Scientist: A proline in a loop of ferredoxin, our target, touches both chains of this antibody Fv.

The target sequence is: MIKYNILHYKEDCISCGACAAICPDFWEMDEEGMAHLKESHKVEDHWERQINSEDSRARNQEAAEACPVNIIKLQKID

The starting Fv is: VH: QVELVQSGAEVKKPGESLKISCKGSGYTFTSKYIGWVRQAPGKGLEWMGIILPGSGFIRYSPSFQGQVTISADKSISTAYLQWSSLKASDTAMYYCAREEYLGDIYDFDYWGQGTLVTVSS VL: DIALTQPASVSGSPGQSITISCTGTSSDVGNLYYLSWYQQHPGKAPKLMIYEVSNRPSGVSNRFSGSKSGNTASLTISGLQAEDEADYYCSSVLRSVGTWVFGGGTKLTVL

A model of the two together, with the target as the first chain:
């Protein structure tokens, strides 16, 4: 079973819109123009959401690589 | 070995269309942004917009939104900048540049040689 | 209305140190954390000299250094040489717009 945690440092977002355009099932732009990870919860200085499929990992990896400010991370969970 | 090679200089008349190209080699073309930068004669650099060829995601500077079209053909590793109707004020040097993380944000680490576009009678 | 302001020109003599300033005049450039510097010789493409305020890419001489204080970033060129004569542009991201911007450019004259 593949498990990953998606981390999003939302306060550092520059509002470019790439993640929401590339991966709209997981990412949206909020009313203030900031990217938001759907179904995520705030943990300290970032937002988190767990995923458990390779398809979800690959799509979010594409969103992470498209972010110009390197604020989307994927962490494998044991 | 990263290289961006742009199409040759253009001399055009107002109202004509134009599409200039930027071919990338020496890296995975689809995985890096290509940006376009304008420089009018004797003037400064202006960021026009970017494309991520793998996804087709495009972001324009507000000043250039609706003024030009940015596109790419990933099968030939080429990005494009296009006008449907040139104006004399489009006379400028146009650079393409690749963006990459050198720190925590993309910066333009490799540039094409430039394409001079002259629009006049 | 201009997000990054640079002096139009600066000059110095060979061997001197000079400083080129770049001042953020819009909240969209924040505290200039993502400030970069580009050098452009006539007829040539720009070259990245400094990224993230003070870091040099591989192959850039250590005579070039960057710093900031408040909302002003500075490019300092020590041991000025004739080949340093060029235009210099600062650049930053516009946070609320999600795009990049260049300063107006500074022409450095040596001599």

How does the antibody sit around that proline?

Colleague: The proline, P68, lies against VH Y106 and VL W100. VH also covers the helical residues A18, A21, I22 and A66, while VL reaches the loop around I14. These structures and all the outcomes are computed, and none rests on a binding measurement. Numbering runs sequentially along each chain, and residues without a VH or VL label belong to the target.

Scientist: What happens in the first round, with VH Y106F in CDR-H3?

Colleague: It ranks better and becomes the current lead. Removing the hydroxyl costs a hydrogen bond to the E65 backbone, but the ring still rests on P68, and the main chain still bonds to that proline. Perhaps the hydroxyl's bond does not repay the cost of shedding water.

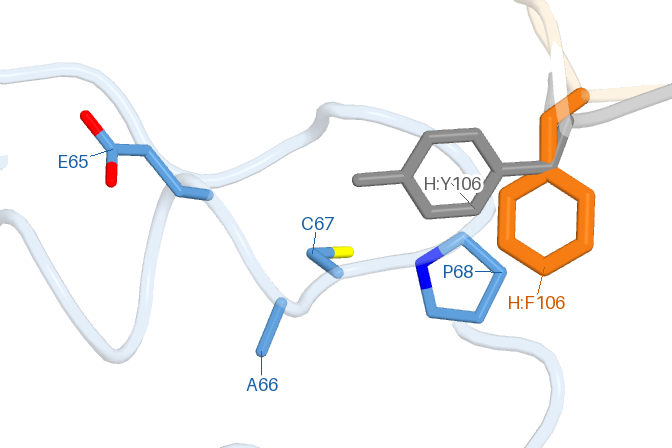
VH Y106F is shown near E65, A66, C67 and P68, with the old side chain gray, the new one orange and target residues blue. Dashes in these pictures mark polar contacts in a single prediction; a bond that most other predictions lack is treated as absent in the text.

Scientist: How about VH Y101F + VH I105V + VL G98S?

Colleague: That ranks far worse, so the lead stays. In the lead, VH Y101 hydrogen-bonds to the backbone of C67 and P68, VH I105 leans on V69, and VL G98 grazes I14, S15 and C16. The mutations remove a hydroxyl, shorten a hydrophobic side chain and add bulk beside a target loop. The variant cannot be placed reliably, and the three effects cannot be separated.

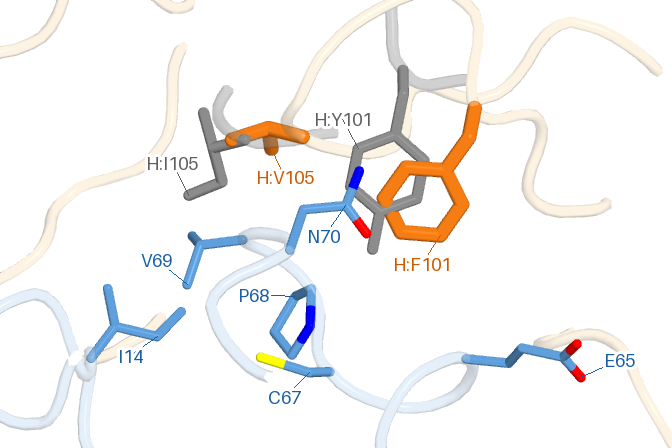
VH Y101F + VH I105V is shown with target residues including C67, P68, V69 and N70.

Scientist: And VH F57T, in CDR-H2?

Colleague: It is predicted to diminish binding sharply and is dropped. The phenylalanine lies across G17, A18 and A21, whose small size leaves room for a broad ring. Threonine probably cannot cover that patch, although the model is too uncertain to show where it goes.

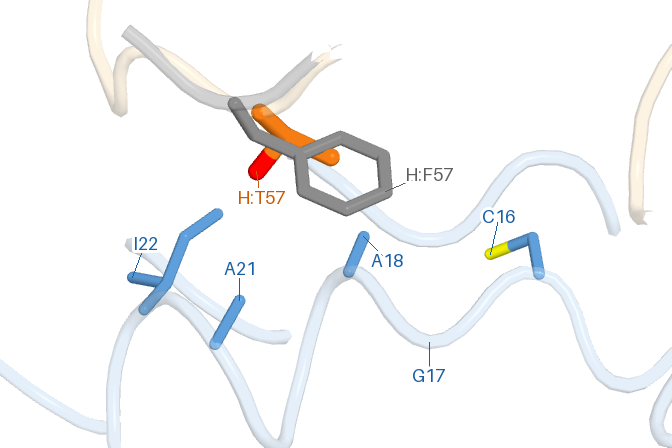
VH F57T, laid onto the earlier design's pose, is shown beside C16, G17, A18, A21 and I22.

Scientist: What does VH F106I do?

Colleague: It ranks worse, and phenylalanine stays. Isoleucine keeps both the main-chain hydrogen bond and the side-chain contact with P68, so the contacts do not explain the drop. Aromatic faces often stack well against proline, which a branched aliphatic group may imitate poorly.

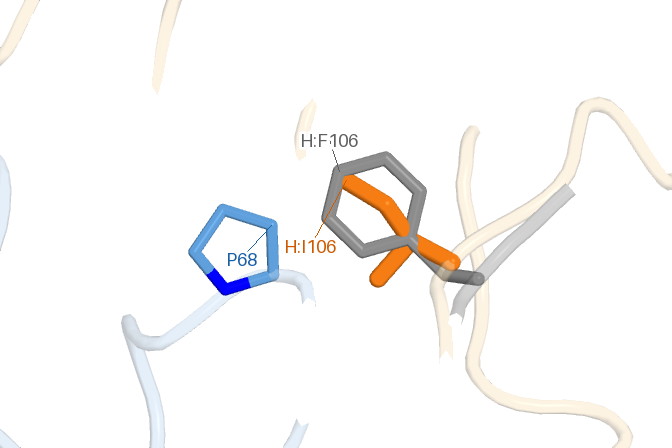
VH F106I is shown next to P68.

Scientist: What comes of VH Y33N + VH F106A?

Colleague: The pair ranks far worse and is set aside. VH Y33, in CDR-H1, touches A66 and hydrogen-bonds to its backbone, while VH F106 covers P68. Losing both rings plausibly hollows out the interface, but there is no dependable structure of the variant, and neither mutation can be blamed alone.

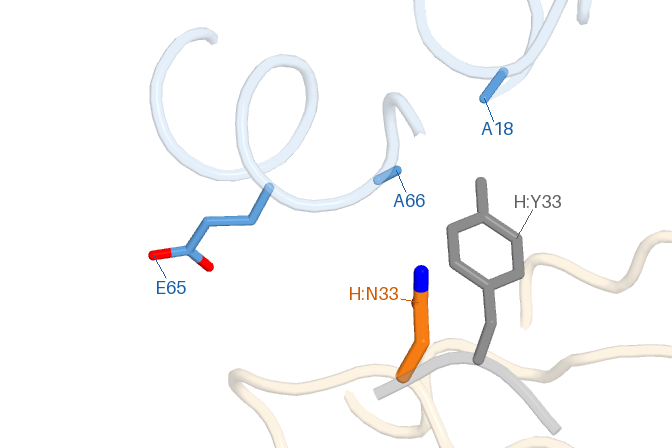
VH Y33N is shown with A18, E65 and A66.

Scientist: And VH G54E + VL W100I?

Colleague: Predicted binding is greatly diminished, so neither is kept. VH G54 has no consistent contact with the target, whereas VL W100, in CDR-L3, sits against P68. Isoleucine may leave the proline less covered, or glutamate may strain CDR-H2. With the variant's placement uncertain, both remain guesses.

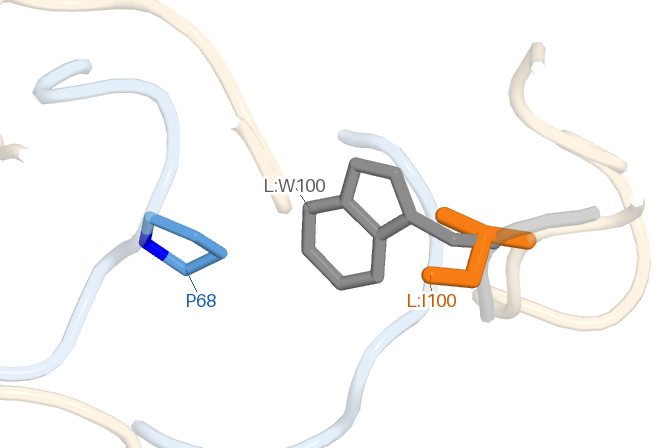
VL W100I is shown beside P68.

Scientist: How does VL R95W, also in CDR-L3, fare?

Colleague: Far worse than the lead, which keeps its arginine. That residue hydrogen-bonds to the backbone of E11 and C13. The tryptophan variant settles into no trustworthy arrangement, and my inference is that a rigid, neutral ring cannot replace a flexible, positive hydrogen-bond donor beside this acidic stretch.

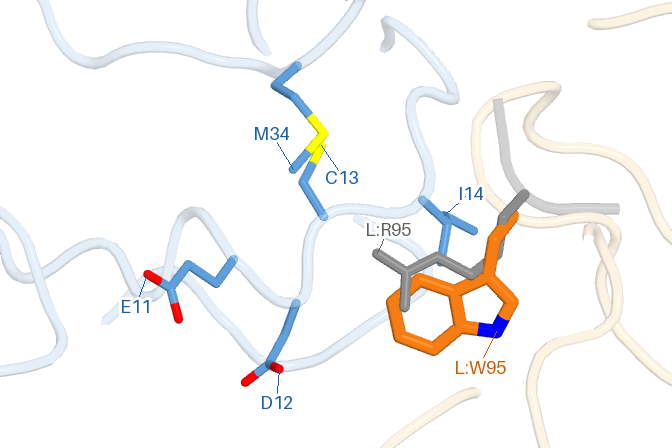
VL R95W is shown with E11, D12, C13, I14 and M34.

Scientist: What about VH Y101R + VH F106Y?

Colleague: This ranks better and becomes the current lead. VH Y101 bonds to the backbone of C67 and P68; the arginine instead bonds to that of A64 and C67 and lies against N70. VH D104 also gains contact with N70, including a main-chain hydrogen bond, and VH Y106 recovers its bond to E65. Since this design differs from the start only by VH Y101R, the gain over the start belongs to arginine, whose long reach and several donors probably suit these carbonyls.

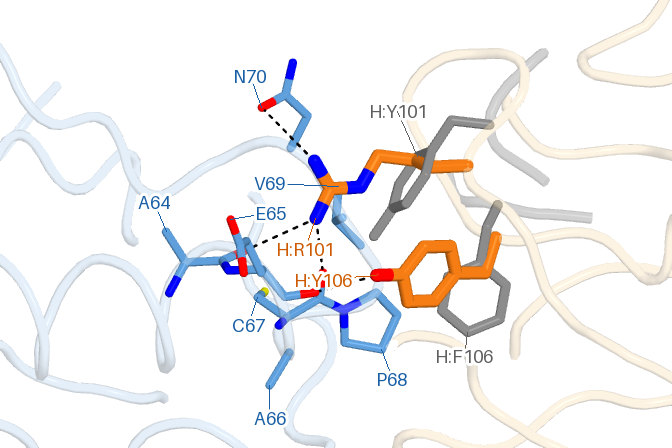
VH Y101R + VH F106Y is shown along the target stretch from A64 to N70.

Scientist: What is the effect of VL L94S?

Colleague: It ranks worse and is not carried forward. Leucine and serine both only brush I14, but two hydrogen bonds disappear elsewhere: VH R101 to A64, and VL G98 to I14. The leucine may act indirectly, by supporting the shape of CDR-L3.

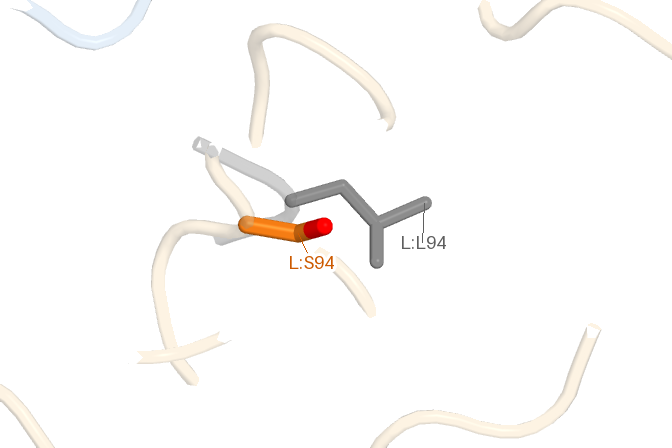
VL L94S is shown with no target residue near enough to draw.

Scientist: And VH Y106F + VL G30K + VL Y33K?

Colleague: Together they are predicted to boost binding, and all three enter the current lead. The two CDR-L1 positions go from having no steady partner to forming salt bridges, VL K30 with E11 and VL K33 with D12. VL K30 also bonds to the E11 backbone. VH F106 gives up the E65 bond but nestles against A66, C67 and P68.

Elsewhere, VL R95 gains a bond to C13 and contact with M34, while VH R59 leaves C16 and the bonds from VH R101 to A64 and VH D104 to N70 lapse. Matching the target's negative charges plausibly helps, though this round isolates no single mutation.

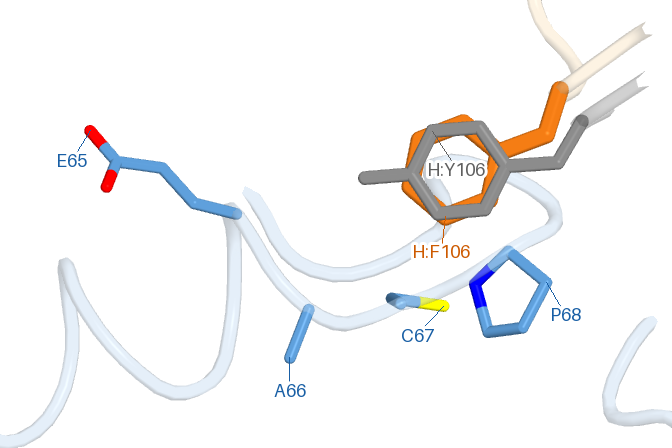
VH Y106F is shown beside E65, A66, C67 and P68.

Scientist: Where does VH I105W rank?

Colleague: Far worse, so isoleucine stays. It touches V69, while tryptophan spreads over I14, P68 and V69. VH R59 and VH R101 gain hydrogen bonds, but the salt bridge from VL K33 to D12 goes, as do the contacts of VH F106 with C67 and VL R95 with M34. The larger ring may win its contacts by displacing its neighbours.

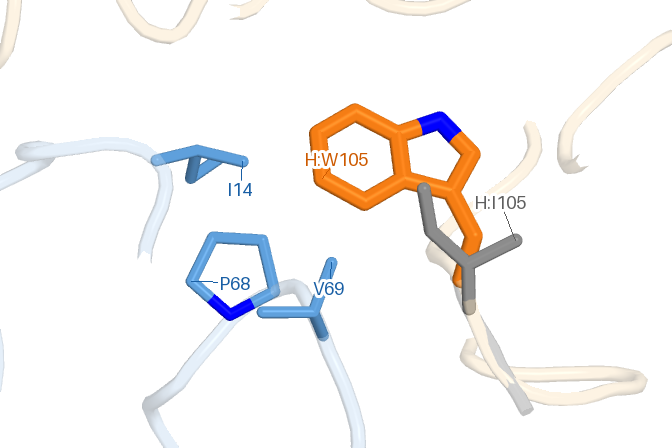
VH I105W is shown among I14, P68 and V69.

Scientist: What about the combination VH S55Y + VH I105W + VL K30G?

Colleague: It too ranks far worse, leaving the lead unchanged. VH Y55 keeps the serine's contact with I22 and adds a hydrogen bond to E62, and the tryptophan spreads as before. However, both CDR-L1 salt bridges vanish, VL R95 loses its bond to E11, and VL V93 leaves I14. Since VH I105W is costly alone, this says little about the other two mutations.

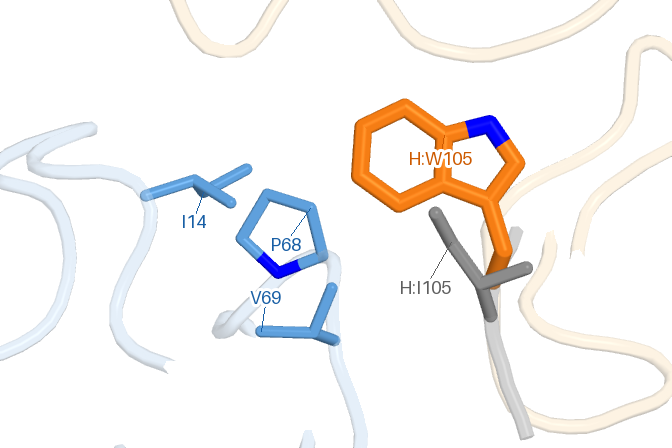
VH I105W is shown in this combination with I14, P68 and V69.

Scientist: How does VH Y33F + VH D104S + VL Y34K turn out?

Colleague: It is expected to diminish binding greatly and is discarded. VH F33 still touches A66 but has no hydroxyl to bond to its backbone. VH S104 makes a main-chain bond to N70, which the aspartate only skims, and VL K34 contacts V69 as the tyrosine does. VL K33 also loses its salt bridge to D12. The two lost polar links are plausible causes, but no mutation is isolated.

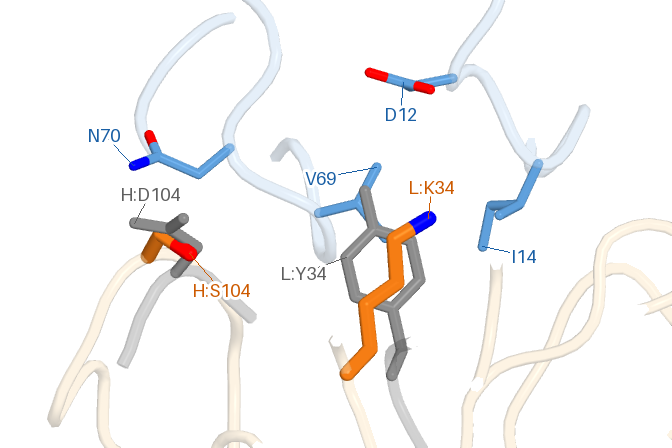
VL Y34K + VH D104S is shown with D12, I14, V69 and N70.

Scientist: And VH Y33H + VH L52I?

Colleague: That pair ranks far worse, and the lead holds. Both positions still touch A66, but histidine lacks the tyrosine's hydrogen bond, perhaps because it is shorter. VL R95 also loses its hold on C13 and M34, although CDR-H3 regains bonds to A64 and N70. The altered branching of VH I52 could contribute too.

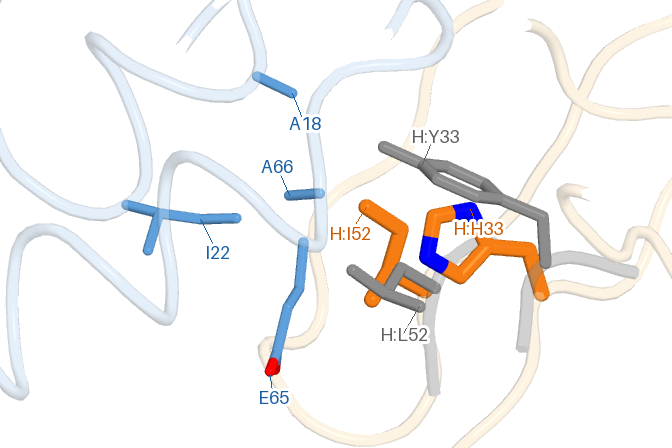
VH Y33H + VH L52I is shown near A18, I22, E65 and A66.

Scientist: What does VL G98A do?

Colleague: It sharply diminishes predicted binding, so glycine stays. Glycine only skims I14, S15 and C16, whereas alanine presses on I14 and C16. Meanwhile, VH R101 loses contact with N70, VH F106 with C67 and VL R95 with M34. Even a methyl group here may be enough to shift how the Fv sits.

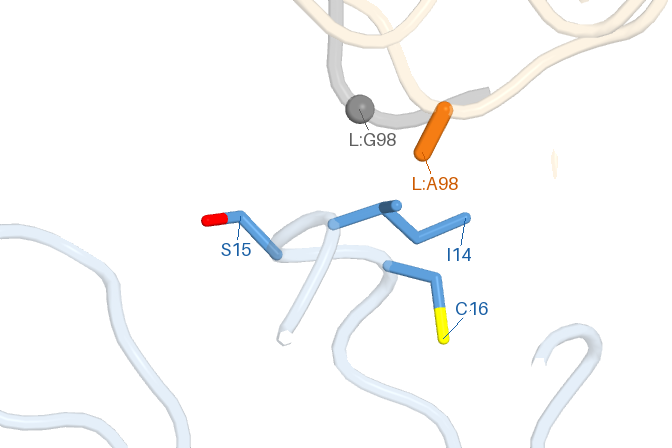
VL G98A is shown beside I14, S15 and C16.

Scientist: How about VH F57I + VH F106K?

Colleague: The design ranks far worse, and neither is adopted. VH I57 touches A18 and I22 but gives up the ring's coverage of G17 and A21. VH K106 keeps the P68 interactions and bonds to the E65 backbone, yet no longer lies against A66 and C67. Both surfaces may prefer a flat ring, though each mutation's share is unknown.

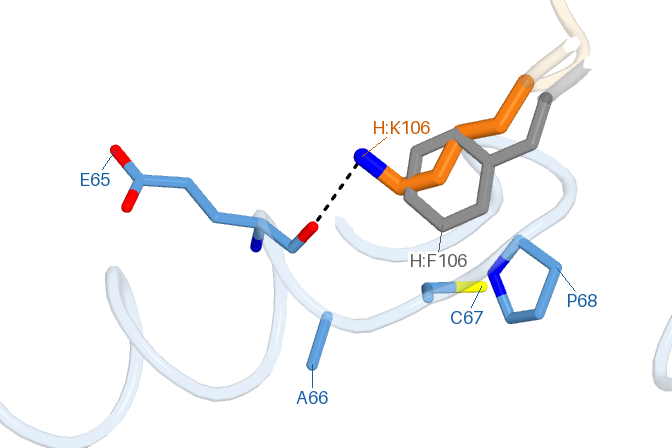
VH F106K is shown with E65, A66, C67 and P68.

Scientist: And VH Y33E?

Colleague: It ranks far worse, so tyrosine is retained. Glutamate hardly reaches A66 and loses the hydrogen bond, and new CDR-H3 contacts with P68 and N70 do not compensate. A carboxylate cannot donate to a backbone carbonyl, and its charge is probably unwelcome near E65.

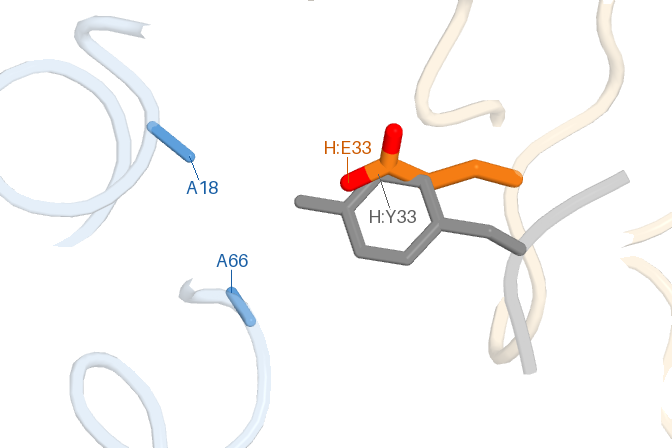
VH Y33E is shown near A18 and A66.

Scientist: Which design ranks best overall?

Colleague: The current lead, which ranks far better than the start and has a confidently predicted interface. It carries VH Y101R + VH Y106F + VL G30K + VL Y33K.

Its sequence is: VH: QVELVQSGAEVKKPGESLKISCKGSGYTFTSKYIGWVRQAPGKGLEWMGIILPGSGFIRYSPSFQGQVTISADKSISTAYLQWSSLKASDTAMYYCAREERLGDIFDFDYWGQGTLVTVSS VL: DIALTQPASVSGSPGQSITISCTGTSSDVKNLKYLSWYQQHPGKAPKLMIYEVSNRPSGVSNRFSGSKSGNTASLTISGLQAEDEADYYCSSVLRSVGTWVFGGGTKLTVL

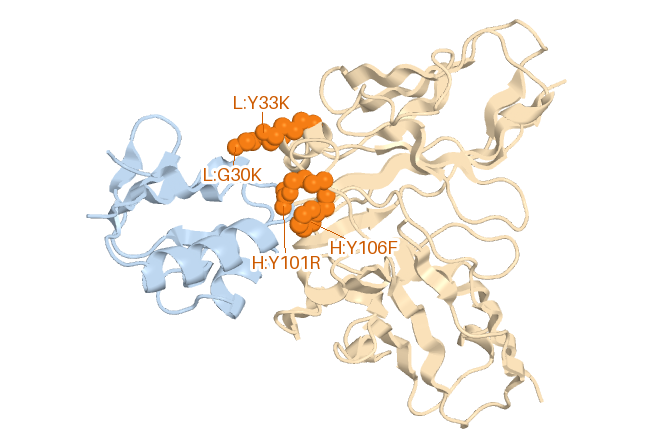
The whole final complex is shown with the target pale blue, the binder pale orange and side chains that differ from the start as orange spheres.

Scientist: So what does this target want from a binder?

Colleague: The predictions favor aromatic rings over its small residues and its proline: VH F57 across G17, A18 and A21, and VH F106 on P68. VL W100 shares that proline, though its role is never isolated. They also favor hydrogen-bond donors facing the target's backbone, namely VH Y33 at A66, VH R101 at C67, and VL R95 at E11 and C13. VL K30 and VL K33 complement the acidic E11 and D12, with support only as part of a combination.

They favor keeping VL G98 tiny, VH I105 moderate in size and VL L94 in place. They argue against trading the interface rings for smaller side chains, putting an acid in place of VH Y33, or crowding I14 and V69, where extra contacts come with a worse overall ranking.